The target is a YchJ-like middle NTF2-like domain-containing protein from Kiritimatiellota, and the sequence used here may be just one domain of it.

Target sequence: MKFDKCPCGSGIDFEACCGGIVAGRREALTAEALMRSRYTAYILKKVDYLVETTHPDERSDDLAGSIRKWMRQVEWLKLHVVATEGGSDLDEFGQVEFIAEYIANSGPGRHHECSVFEKVDGKWCYVGEECE

The site lies mostly on beta strands, where nonpolar residues such as V82, I99 and V116 sit among the polar H80, E85, Q95, E97, R110 and H112. It extends to E58 on a helix and to the acidic C-terminal tail, E129 to E132.

The binder is an antibody Fv with a heavy chain (HC) and a light chain (LC), each numbered sequentially. Binder residues carry a chain label, and unlabelled residues belong to the target.

Starting design: VH: EVQLVESGGGLVQPGKSLKLSCEASGFKFSRSGMHWVRQAPGRGLESVAYISFNGSTKKYADAVKGRFTVSRDNAKNLLFLQMNILKSEDTAMYYCARGKTILSYWGQGTMVTVSS VL: DIQMTQSPSSLPASLGDRVTINCQASQDIGDYLNWYQQKPGKAPKLLIYYAQFLQDGVPSRFSGSGSGRDSSFTISSLESEDIGSYYCQQFLSYPFTFGPGTKLEIK

Here is the predicted structure of the unmutated complex.
């Protein structure tokens, strides 16, 4: 275990934040918690976690392959959670707006996304971003 | 490409109503928050209304609360602004813009003139 | 409501100049600030978001900095297509308020 504080930037100890969620010891109770855990899963190379937390209707046959490709192309540096819409423990839908800074072969970059989340059988799942 | 096209503006008398539309294309409209922002002639920009991606949250500037209603039809990629009890100070170019906090794309606007 | 001010209100400048526009908020807004350009007769266009990040397709001569109550926007070398008005906007709380604008003109 390489992390003292969670790499998602929450300032919370890794196990109490994303570590336990990615490992399956706790559930993400909010859309933001799921989004942070998915960011951390990219850093930890947890492909199965990313597939399992994607909405079933959004799992293409090559989803795992696409995730692995992206993991090889970028190194994530810093996460900024900008805003949320819904996504509380009692909600069925949520949106999390974030900016993630990274390094790629082409140099430093940033990814801005407004991600949609939905509960499936009581568990938060990633649906997709607002861009096509 | 992202496109936003406003319509429904025109000349209207004080106290009357008008409904603006914004037709969206080039992105997943149902996944995006939307804003109405206005600009009086020769003046700066002023927020009017916000609606969340699924319509569950609506926010308004104080100047329009109780008179304006924002709504959306995600099946048709349409955003609306119902403007009731129009006043001369509502005279402005009305823009629709895509985003929750970061208004990444704007339409070209539709002009509303409230005059007797 | 959070009030936003900008300085200067009008800025005549020569091609190639470094241009700086300042924006002040009535309270601490952190990095929750955007910059927009509006050319005459056109809709606003997002240039800078979250105080510092350059929107896709925006030239690298544009930049933003600052946090809290004071932010600035810079054009490193003014080009003729940069004529227009520039607005800061806070997004800490709704209504998202804009600065009064800075009109940039070529001398």
């Amino acid at each position: 275990m390489k992390f003292d504080k969670c790499p998602c930037g929450s300032g919370i100890d890794f196990e109490a934040c994303c570590g336990g969620i990615v490992a399956g010891r706790r559930e993400a109770l909010t859309a933001e918690a799921l989004m942070r855990s998915r960011y951390t899963a990219y850093i930890l190379k947890k492909v199965d976690y990313l597939v399992e937390t994607t909405h079933p209707d959004e799992r293409s046959d090559d989803l795992a392959g696409s995730i692995r490709k992206w993991m090889r192309q970028v190194e994530w540096l810093k996460l900024h959670v900008v805003a949320t819409e819904g996504g509380s423990d009692l909600d069925e839908f949520g949106q999390v707006e974030f900016i993630a800074e990274y390094i790629a072969n082409s140099g430093p970059g940033r990814h801005h996304e407004c991600s949609v989340f939905e509960k499936v059988d009581g568990k938060w799942c990633y649906v997709g971003e607002e861009c096509e | 490409e992202v496109q936003l096209v406003e319509s429904g503006g025109g000349l209207v008398q004080p106290g009357k109503s008008l409904k603006l539309s914004c037709e969206a294309s080039g992105f997943k409209f149902s996944r995006s928050g939307m804003h109405w922002v206005r600009q009086a002639p020769g003046r700066g920009l002023e927020s009017v209304a916000y609606i969340s991606f699924n319509g569950s949250t609506k926010k308004y500037a104080d100047a329009v609360k109780g008179r304006f209603t924002v709504s959306r039809d995600n099946a048709k990629n349409l955003l609306f602004l119902q403007m009731n009890i129009l006043k001369s100070e509502d005279t402005a170019m009305y823009y629709c813009a895509r985003g929750k906090t970061i208004l990444s794309y704007w339409g070209q606007g539709t002009m509303v003139t409230v005059s007797s | 409501d959070i009030q936003m001010t900008q300085s200067p209100s009008s800025l005549p400048a020569s091609l190639g100049d470094r241009v700086t526009i300042n924006c002040q908020a009535s309270q601490d807004i952190g990095d929750y600030l955007n910059w927009y350009q509006q050319k005459p007769g056109k809709a606003p266009k997002l240039l800078i978001y979250y105080a510092q990040f350059l929107q896709d397709g925006v030239p690298s001569r544009f930049s933003g900095s600052g946090s809290g109550r004071d932010s600035s926007f810079t054009i490193s070398s003014l080009e003729s297509e940069d004529i227009g008005s520039y607005y800061c906007q806070q997004f800490l709380s709704y209504p998202f308020t804009f600065g009064p604008g800075t009109k940039l003109e070529i001398k």

All structures here are computer predictions, and each outcome is calculated from the modelled interface rather than measured. Each candidate is built on and compared with the working design, the best one so far.

## Candidate 1

HC F53I with LC Y49F is predicted to be neutral, so the working design stays. In CDR-H2, HC F53 lies against E85, G94 and Q95, whereas isoleucine meets Q95 and V116. Framework position LC 49 loses its hydroxyl, but the ring keeps I99 and H112 and adds R110. Both mutations preserve nonpolar bulk, which may be why little changes.

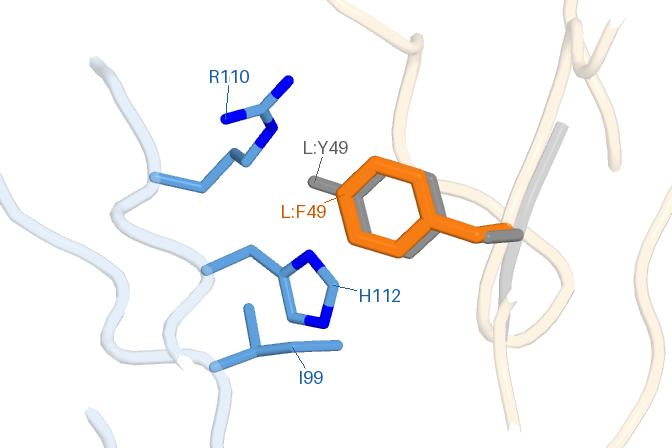
LC Y49F beside I99, R110 and H112, with the old side chain in gray, the new one in orange and target residues in blue. Only one of the repeated predictions is pictured each time, with dashes for its possible hydrogen bonds; the text follows the consensus of the predictions, so the two can differ.

## Candidate 2

HC N54K with LC F53V ranks far worse and is dropped. The lysine in CDR-H2 rests on F93, which the asparagine only grazes. In CDR-L2, the LC F53 ring spans H80, I99, E101 and R110, but valine reaches only R110. That lost coverage is a plausible cause, though the lysine may contribute.

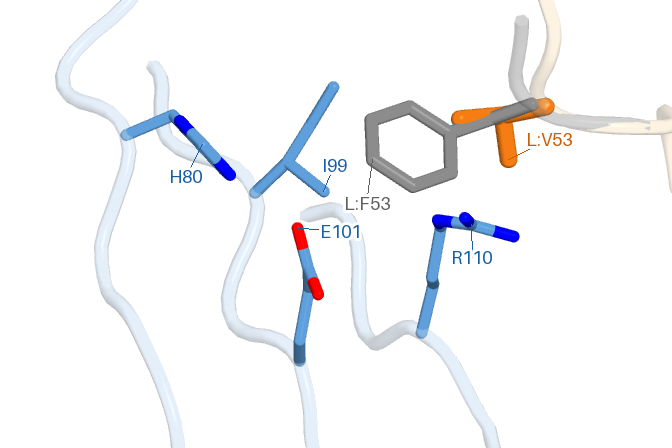
LC F53V with H80, I99, E101 and R110.

## Candidate 3

The calculation strongly disfavors HC Y50S with LC F91L, and neither is kept. In the working design, HC Y50 in CDR-H2 hydrogen-bonds to E85, and LC F91 in CDR-L3 touches V82. The variant cannot be placed reliably, so its contacts are unknown. Serine retains a hydroxyl but is probably too short to deliver it to E85.

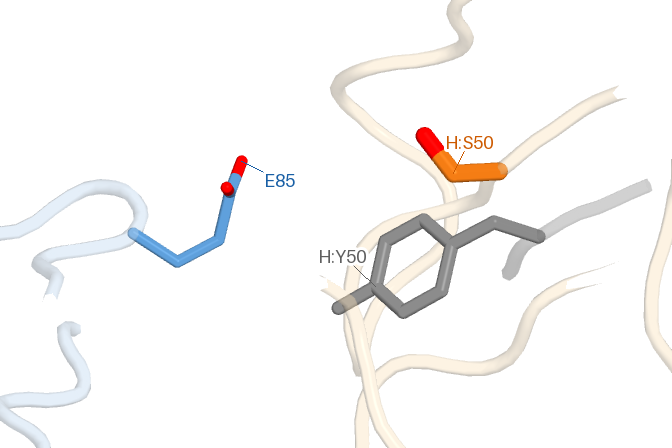
HC Y50S with E85.

## Candidate 4

HC R31Y with HC F53R is predicted to destabilize the complex severely and is discarded. HC R31 in CDR-H1 forms a salt bridge with E58, hydrogen-bonds to Q95 and the E129 backbone, and lies against V116 and E130. Tyrosine cannot replace that charge, and the other mutation swaps a ring near G94 and Q95 for a charged chain. No dependable binding geometry emerges, and either could be responsible.

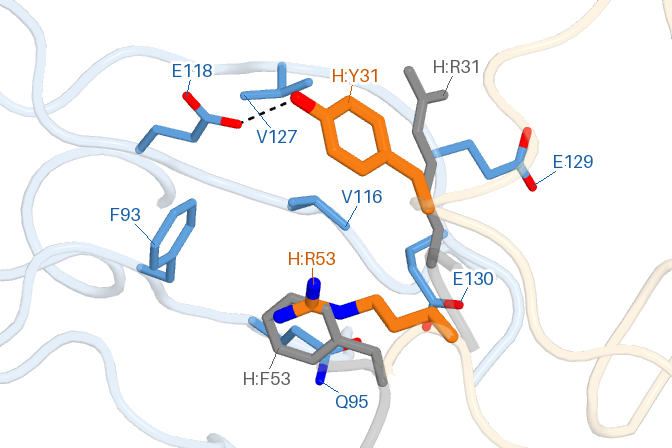
HC R31Y and HC F53R with nearby residues including F93, Q95, V116, E129 and E130.

## Candidate 5

On its own, HC K28L is expected to hurt badly, so the lysine stays. This CDR-H1 residue only brushes E130, while leucine settles against C131. Those contacts do not explain so large a penalty. One possibility is that the acidic tail favors a nearby positive charge even without a salt bridge.

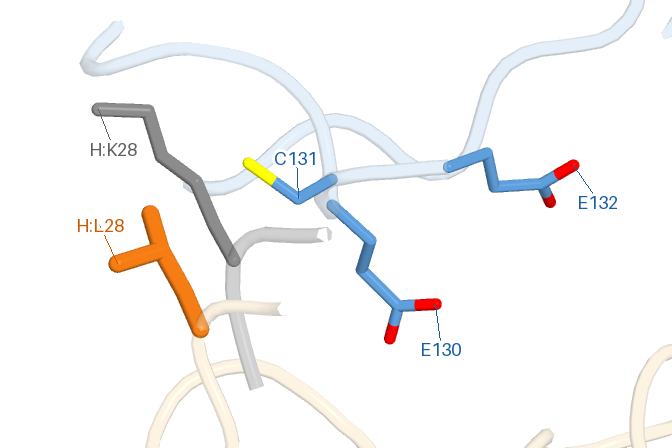
HC K28L with E130, C131 and E132.

## Candidate 6

HC G33A with LC F91T ranks better and becomes the working design. The alanine in CDR-H1 makes only glancing contact, with Q95 as well as E130, and the threonine gives up the ring's contact with V82. The gains appear elsewhere: HC K28 now rests against E130, and HC K100 in CDR-H3 reaches T84 and C114. The loops may be seating differently, but neither mutation can take the credit alone.

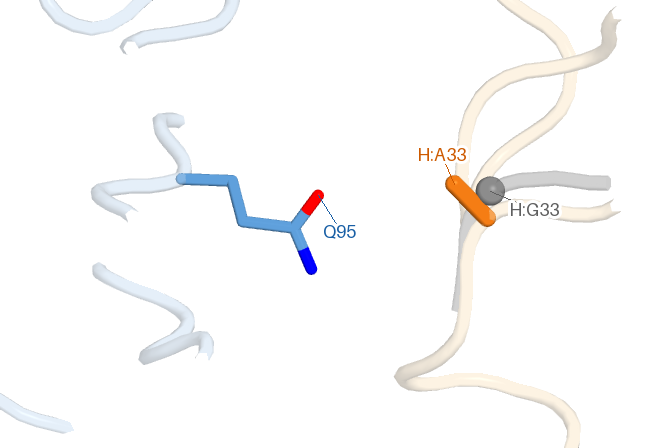
HC G33A with Q95.

## Candidate 7

The reversion HC A33G, paired with LC S93K, is predicted to be deleterious and is not adopted. Glycine loses the faint contact with Q95, and HC K100 lets go of T84 and C114. Position LC 93 in CDR-L3 has no consistent target contact with either side chain. This suggests that the alanine's methyl helps position neighboring loops, although the lysine clouds the comparison.

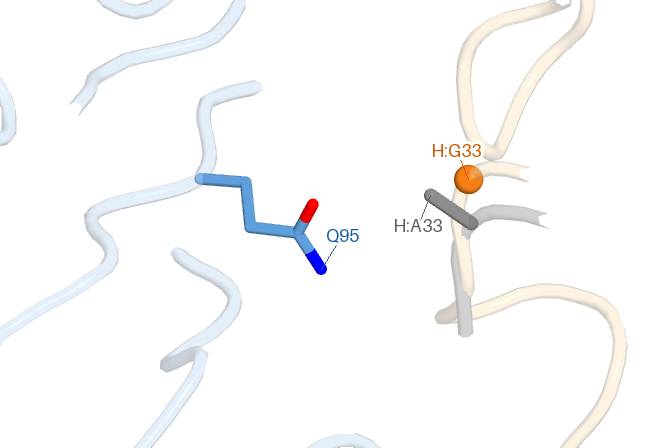
HC A33G with Q95.

## Candidate 8

HC S32A with LC Y32H is favored by the calculation, and both are carried forward. In CDR-H1, alanine still touches E130 but loses the serine's hydrogen bond to it. In CDR-L1, histidine still touches V82 but loses the tyrosine's bond to its backbone. Meanwhile HC F27 gains contact with E130, and HC F53 with F93. Improved packing may outweigh the lost bonds, since polar groups must shed water to pair up.

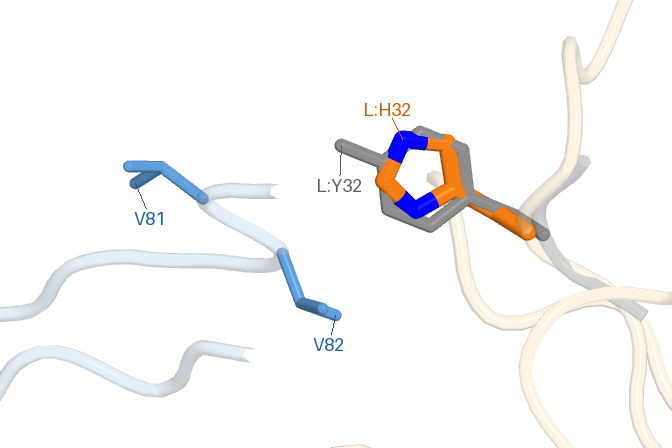
LC Y32H with V81 and V82.

## Candidate 9

LC D31K ranks about the same, leaving the working design unchanged. Neither aspartate nor lysine at this CDR-L1 position holds a contact with the target. Even a charge reversal seems to matter little this far from the site.

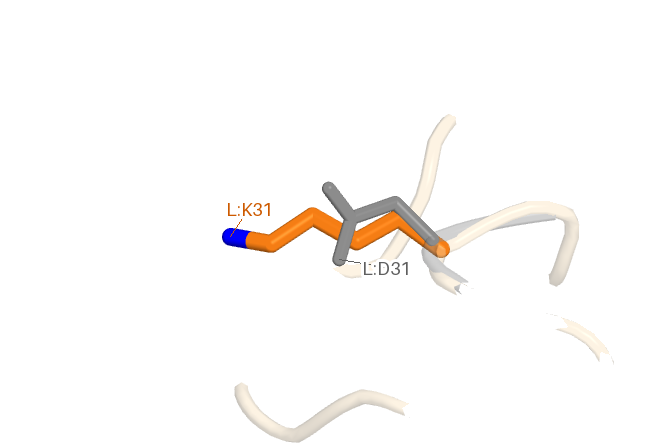
LC D31K, with no target residue close enough to be drawn.

## Candidate 10

HC Y50L with HC R98W is predicted to be highly deleterious and is set aside. Leucine loses the tyrosine's hydrogen bond and packing with E85. In CDR-H3, tryptophan still touches and hydrogen-bonds to E130, but cannot reproduce the arginine's salt bridge. HC F27, HC R31 and HC K100 also lose contacts with E130, E129 and E97, respectively. Weakened pairing with either E85 or E130 could account for the result.

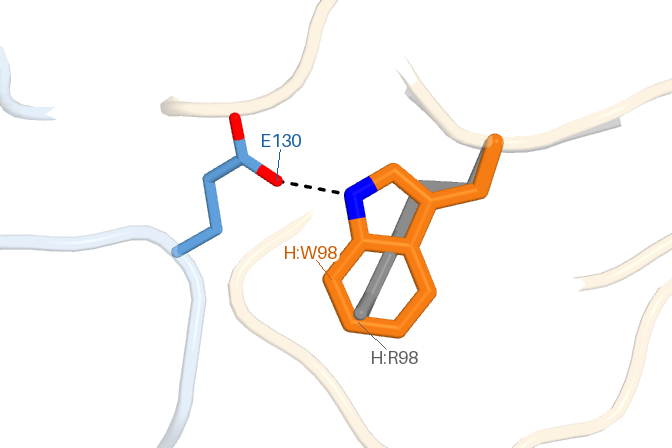
HC R98W with E130.

## Candidate 11

HC F53W with HC K100R ranks worse, so both are left behind. Tryptophan keeps F93, Q95 and V116 and adds G94. Arginine retains the lysine's salt bridge with E85 and contact with A83, and hydrogen-bonds to the T84 backbone, but no longer lies against E97 or C114. HC A32 also loses E130. The larger side chains may fit less snugly despite their new interactions.

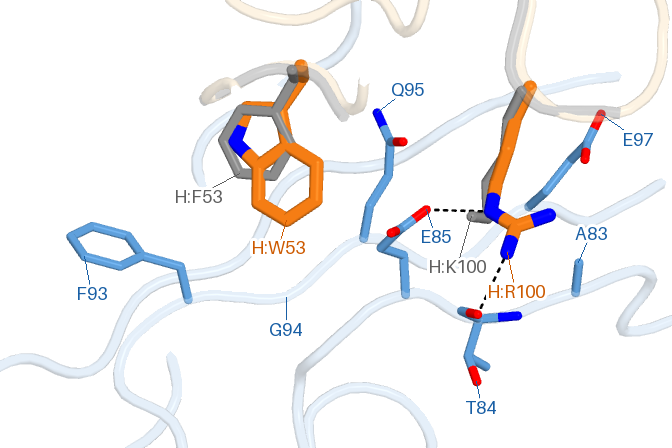
HC K100R and HC F53W with A83, T84, E85, F93, G94, Q95 and E97.

## Candidate 12

HC S52R with LC Y50W is strongly disfavored and goes no further. HC S52 in CDR-H2 sits at the edge of E85, while LC Y50 in CDR-L2 covers H80, V82 and I99. Arginine might seem a natural partner for E85, but the model finds no convincing arrangement for this complex. Both mutations add bulk, so crowding at either position is a reasonable guess.

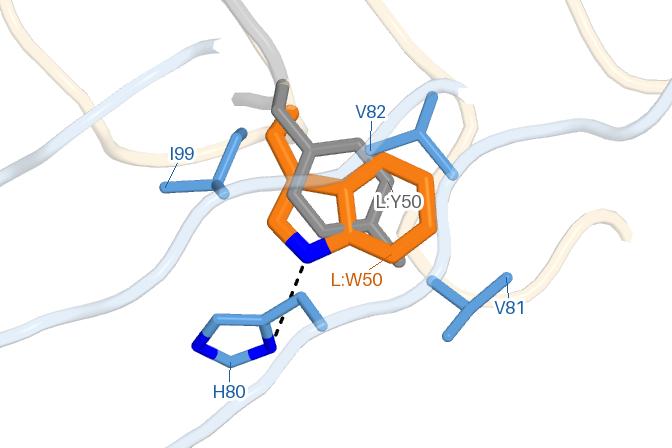
LC Y50W with H80, V81, V82 and I99.

## Candidate 13

HC Y50F with HC I102L is predicted to destabilize the complex greatly, and the working design stands. Without the hydroxyl, HC F50 cannot hydrogen-bond to E85 and hardly meets it. In CDR-H3, leucine keeps the isoleucine's contact with H112 but loses E97. HC T101 gains packing with V82 and E97, while HC F27 and HC K28 lose E130, including the latter's backbone hydrogen bond. Serine, leucine and phenylalanine at HC 50 all appear in much poorer candidates, which points to the tyrosine's bond, though each comes with a second mutation.

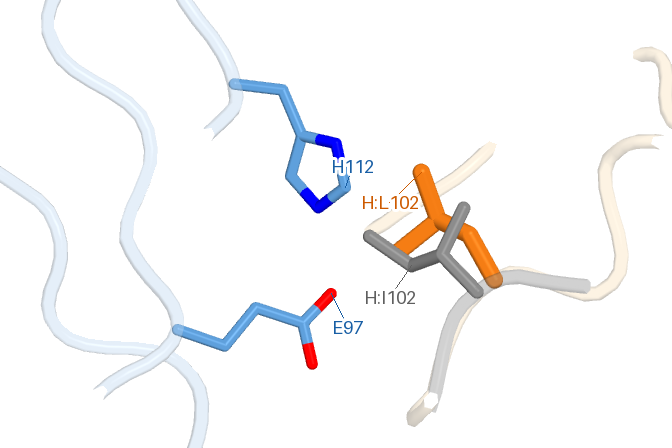
HC I102L with E97 and H112.

## Candidate 14

HC F53R with LC H32R is expected to hurt considerably and is not retained. The residues replaced lie against partly nonpolar surfaces, HC F53 on F93, Q95 and V116, and LC H32 on V82. The variant's placement is too uncertain to read contacts from. As in candidate 4, arginine at HC 53 may be a poor match for its surroundings, but again it is not tested alone.

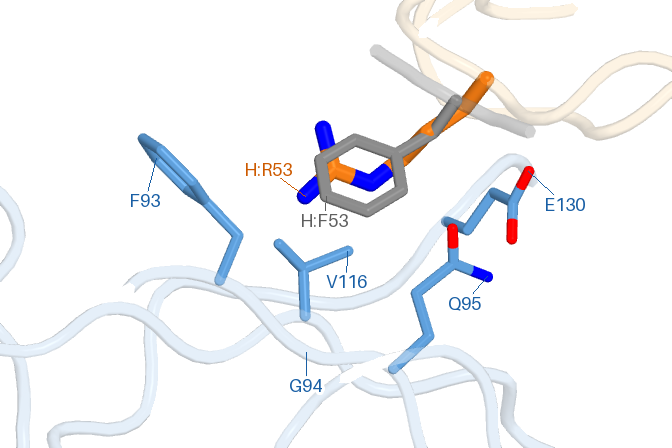
HC F53R with F93, G94, Q95, V116 and E130.

## Candidate 15

HC F27I with HC K100E ranks far worse and is abandoned. In the working design, HC F27 in CDR-H1 touches E130, and HC K100 pairs with E85 while lying along A83, T84, E97 and C114. No reliable structure of this complex is obtained. Glutamate would bring a negative charge close to E85 and E97, so repulsion is a likely contributor, alongside any cost of losing the ring.

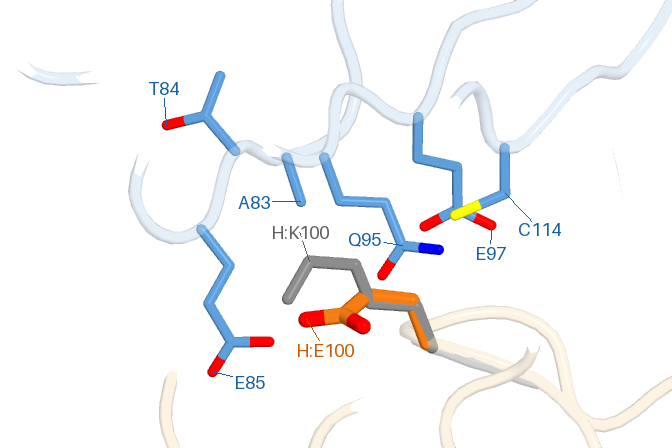
HC K100E laid onto the earlier design's pose, with A83, T84, E85, Q95, E97 and C114.

## Candidate 16

HC K100L alone is predicted to stabilize the complex and joins the working design. Leucine keeps A83 and E97 but gives up T84, C114 and the salt bridge with E85. HC S52 draws closer to E85, HC F53 trades F93 for G94, and the contacts of HC F27 with E130 and LC H32 with V82 lapse. The contacts offer no obvious reason for the gain. Burying a charge here may cost more than a salt bridge repays, which would also fit the arginine and glutamate results.

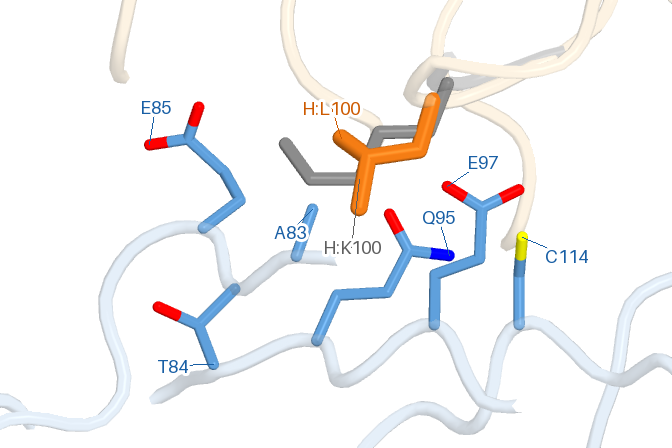
HC K100L with A83, T84, E85, Q95, E97 and C114.

## Candidate 17

HC F53I, now by itself, is predicted to make no real difference, so phenylalanine remains. Isoleucine holds Q95 and V116 but loses G94. Elsewhere, HC F27 regains E130, HC L100 adds E85 and C114, and HC R31 loses V127. In agreement with candidate 1, this position does not seem to need an aromatic ring.

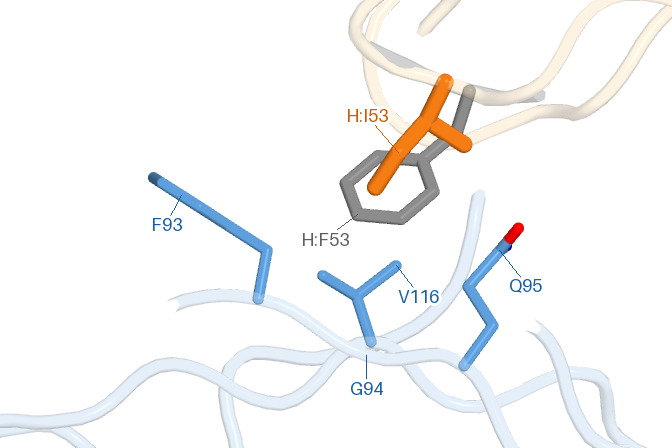
HC F53I with F93, G94, Q95 and V116.

## What the predictions favor

The best design overall is candidate 16, carrying HC S32A, HC G33A, HC K100L, LC Y32H and LC F91T. It ranks far better than the start, and its interface is predicted with confidence.

Final design: VH: EVQLVESGGGLVQPGKSLKLSCEASGFKFSRAAMHWVRQAPGRGLESVAYISFNGSTKKYADAVKGRFTVSRDNAKNLLFLQMNILKSEDTAMYYCARGLTILSYWGQGTMVTVSS VL: DIQMTQSPSSLPASLGDRVTINCQASQDIGDHLNWYQQKPGKAPKLLIYYAQFLQDGVPSRFSGSGSGRDSSFTISSLESEDIGSYYCQQTLSYPFTFGPGTKLEIK

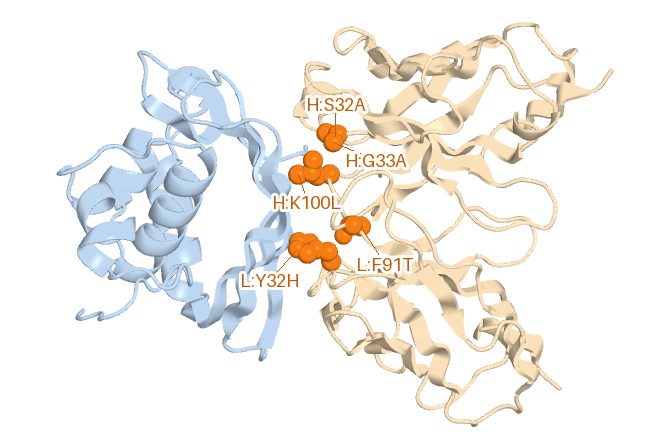
The whole final complex, with the target in pale blue, the binder in pale orange and side chains that differ from the start as orange spheres.

Around the acidic tail and E58, the predictions favor positive side chains. HC R31 pairs with E58, HC R98 pairs with E130, and HC K28 lies along E130 and E132. Only the lysine's importance is tested in isolation. Beside them, alanines at HC 32 and HC 33 are part of the favored combinations.

At E85, the favored partners are neutral hydrogen-bond donors, HC Y50 and HC T57, with a small HC S52 alongside. HC T101 similarly bonds to E97, and HC I102 rests against E97 and H112. Nonpolar side chains of moderate size suit the neighboring strand surface: leucine at HC 100 against A83 and E97, and phenylalanine or isoleucine at HC 53 against Q95 and V116.

The light chain covers H80, V82, I99 and H112 with the rings of LC Y49, LC Y50 and LC F53, while LC D56 forms a salt bridge with R110. The final LC H32 and LC T91 show no steady target contact.

The calculations argue against removing positive charge near the tail, losing the HC Y50 hydroxyl, shrinking LC F53, enlarging HC S52 or LC Y50, and placing charge at HC 53 or HC 100. Most of these cautions come from paired mutations and so remain inferences.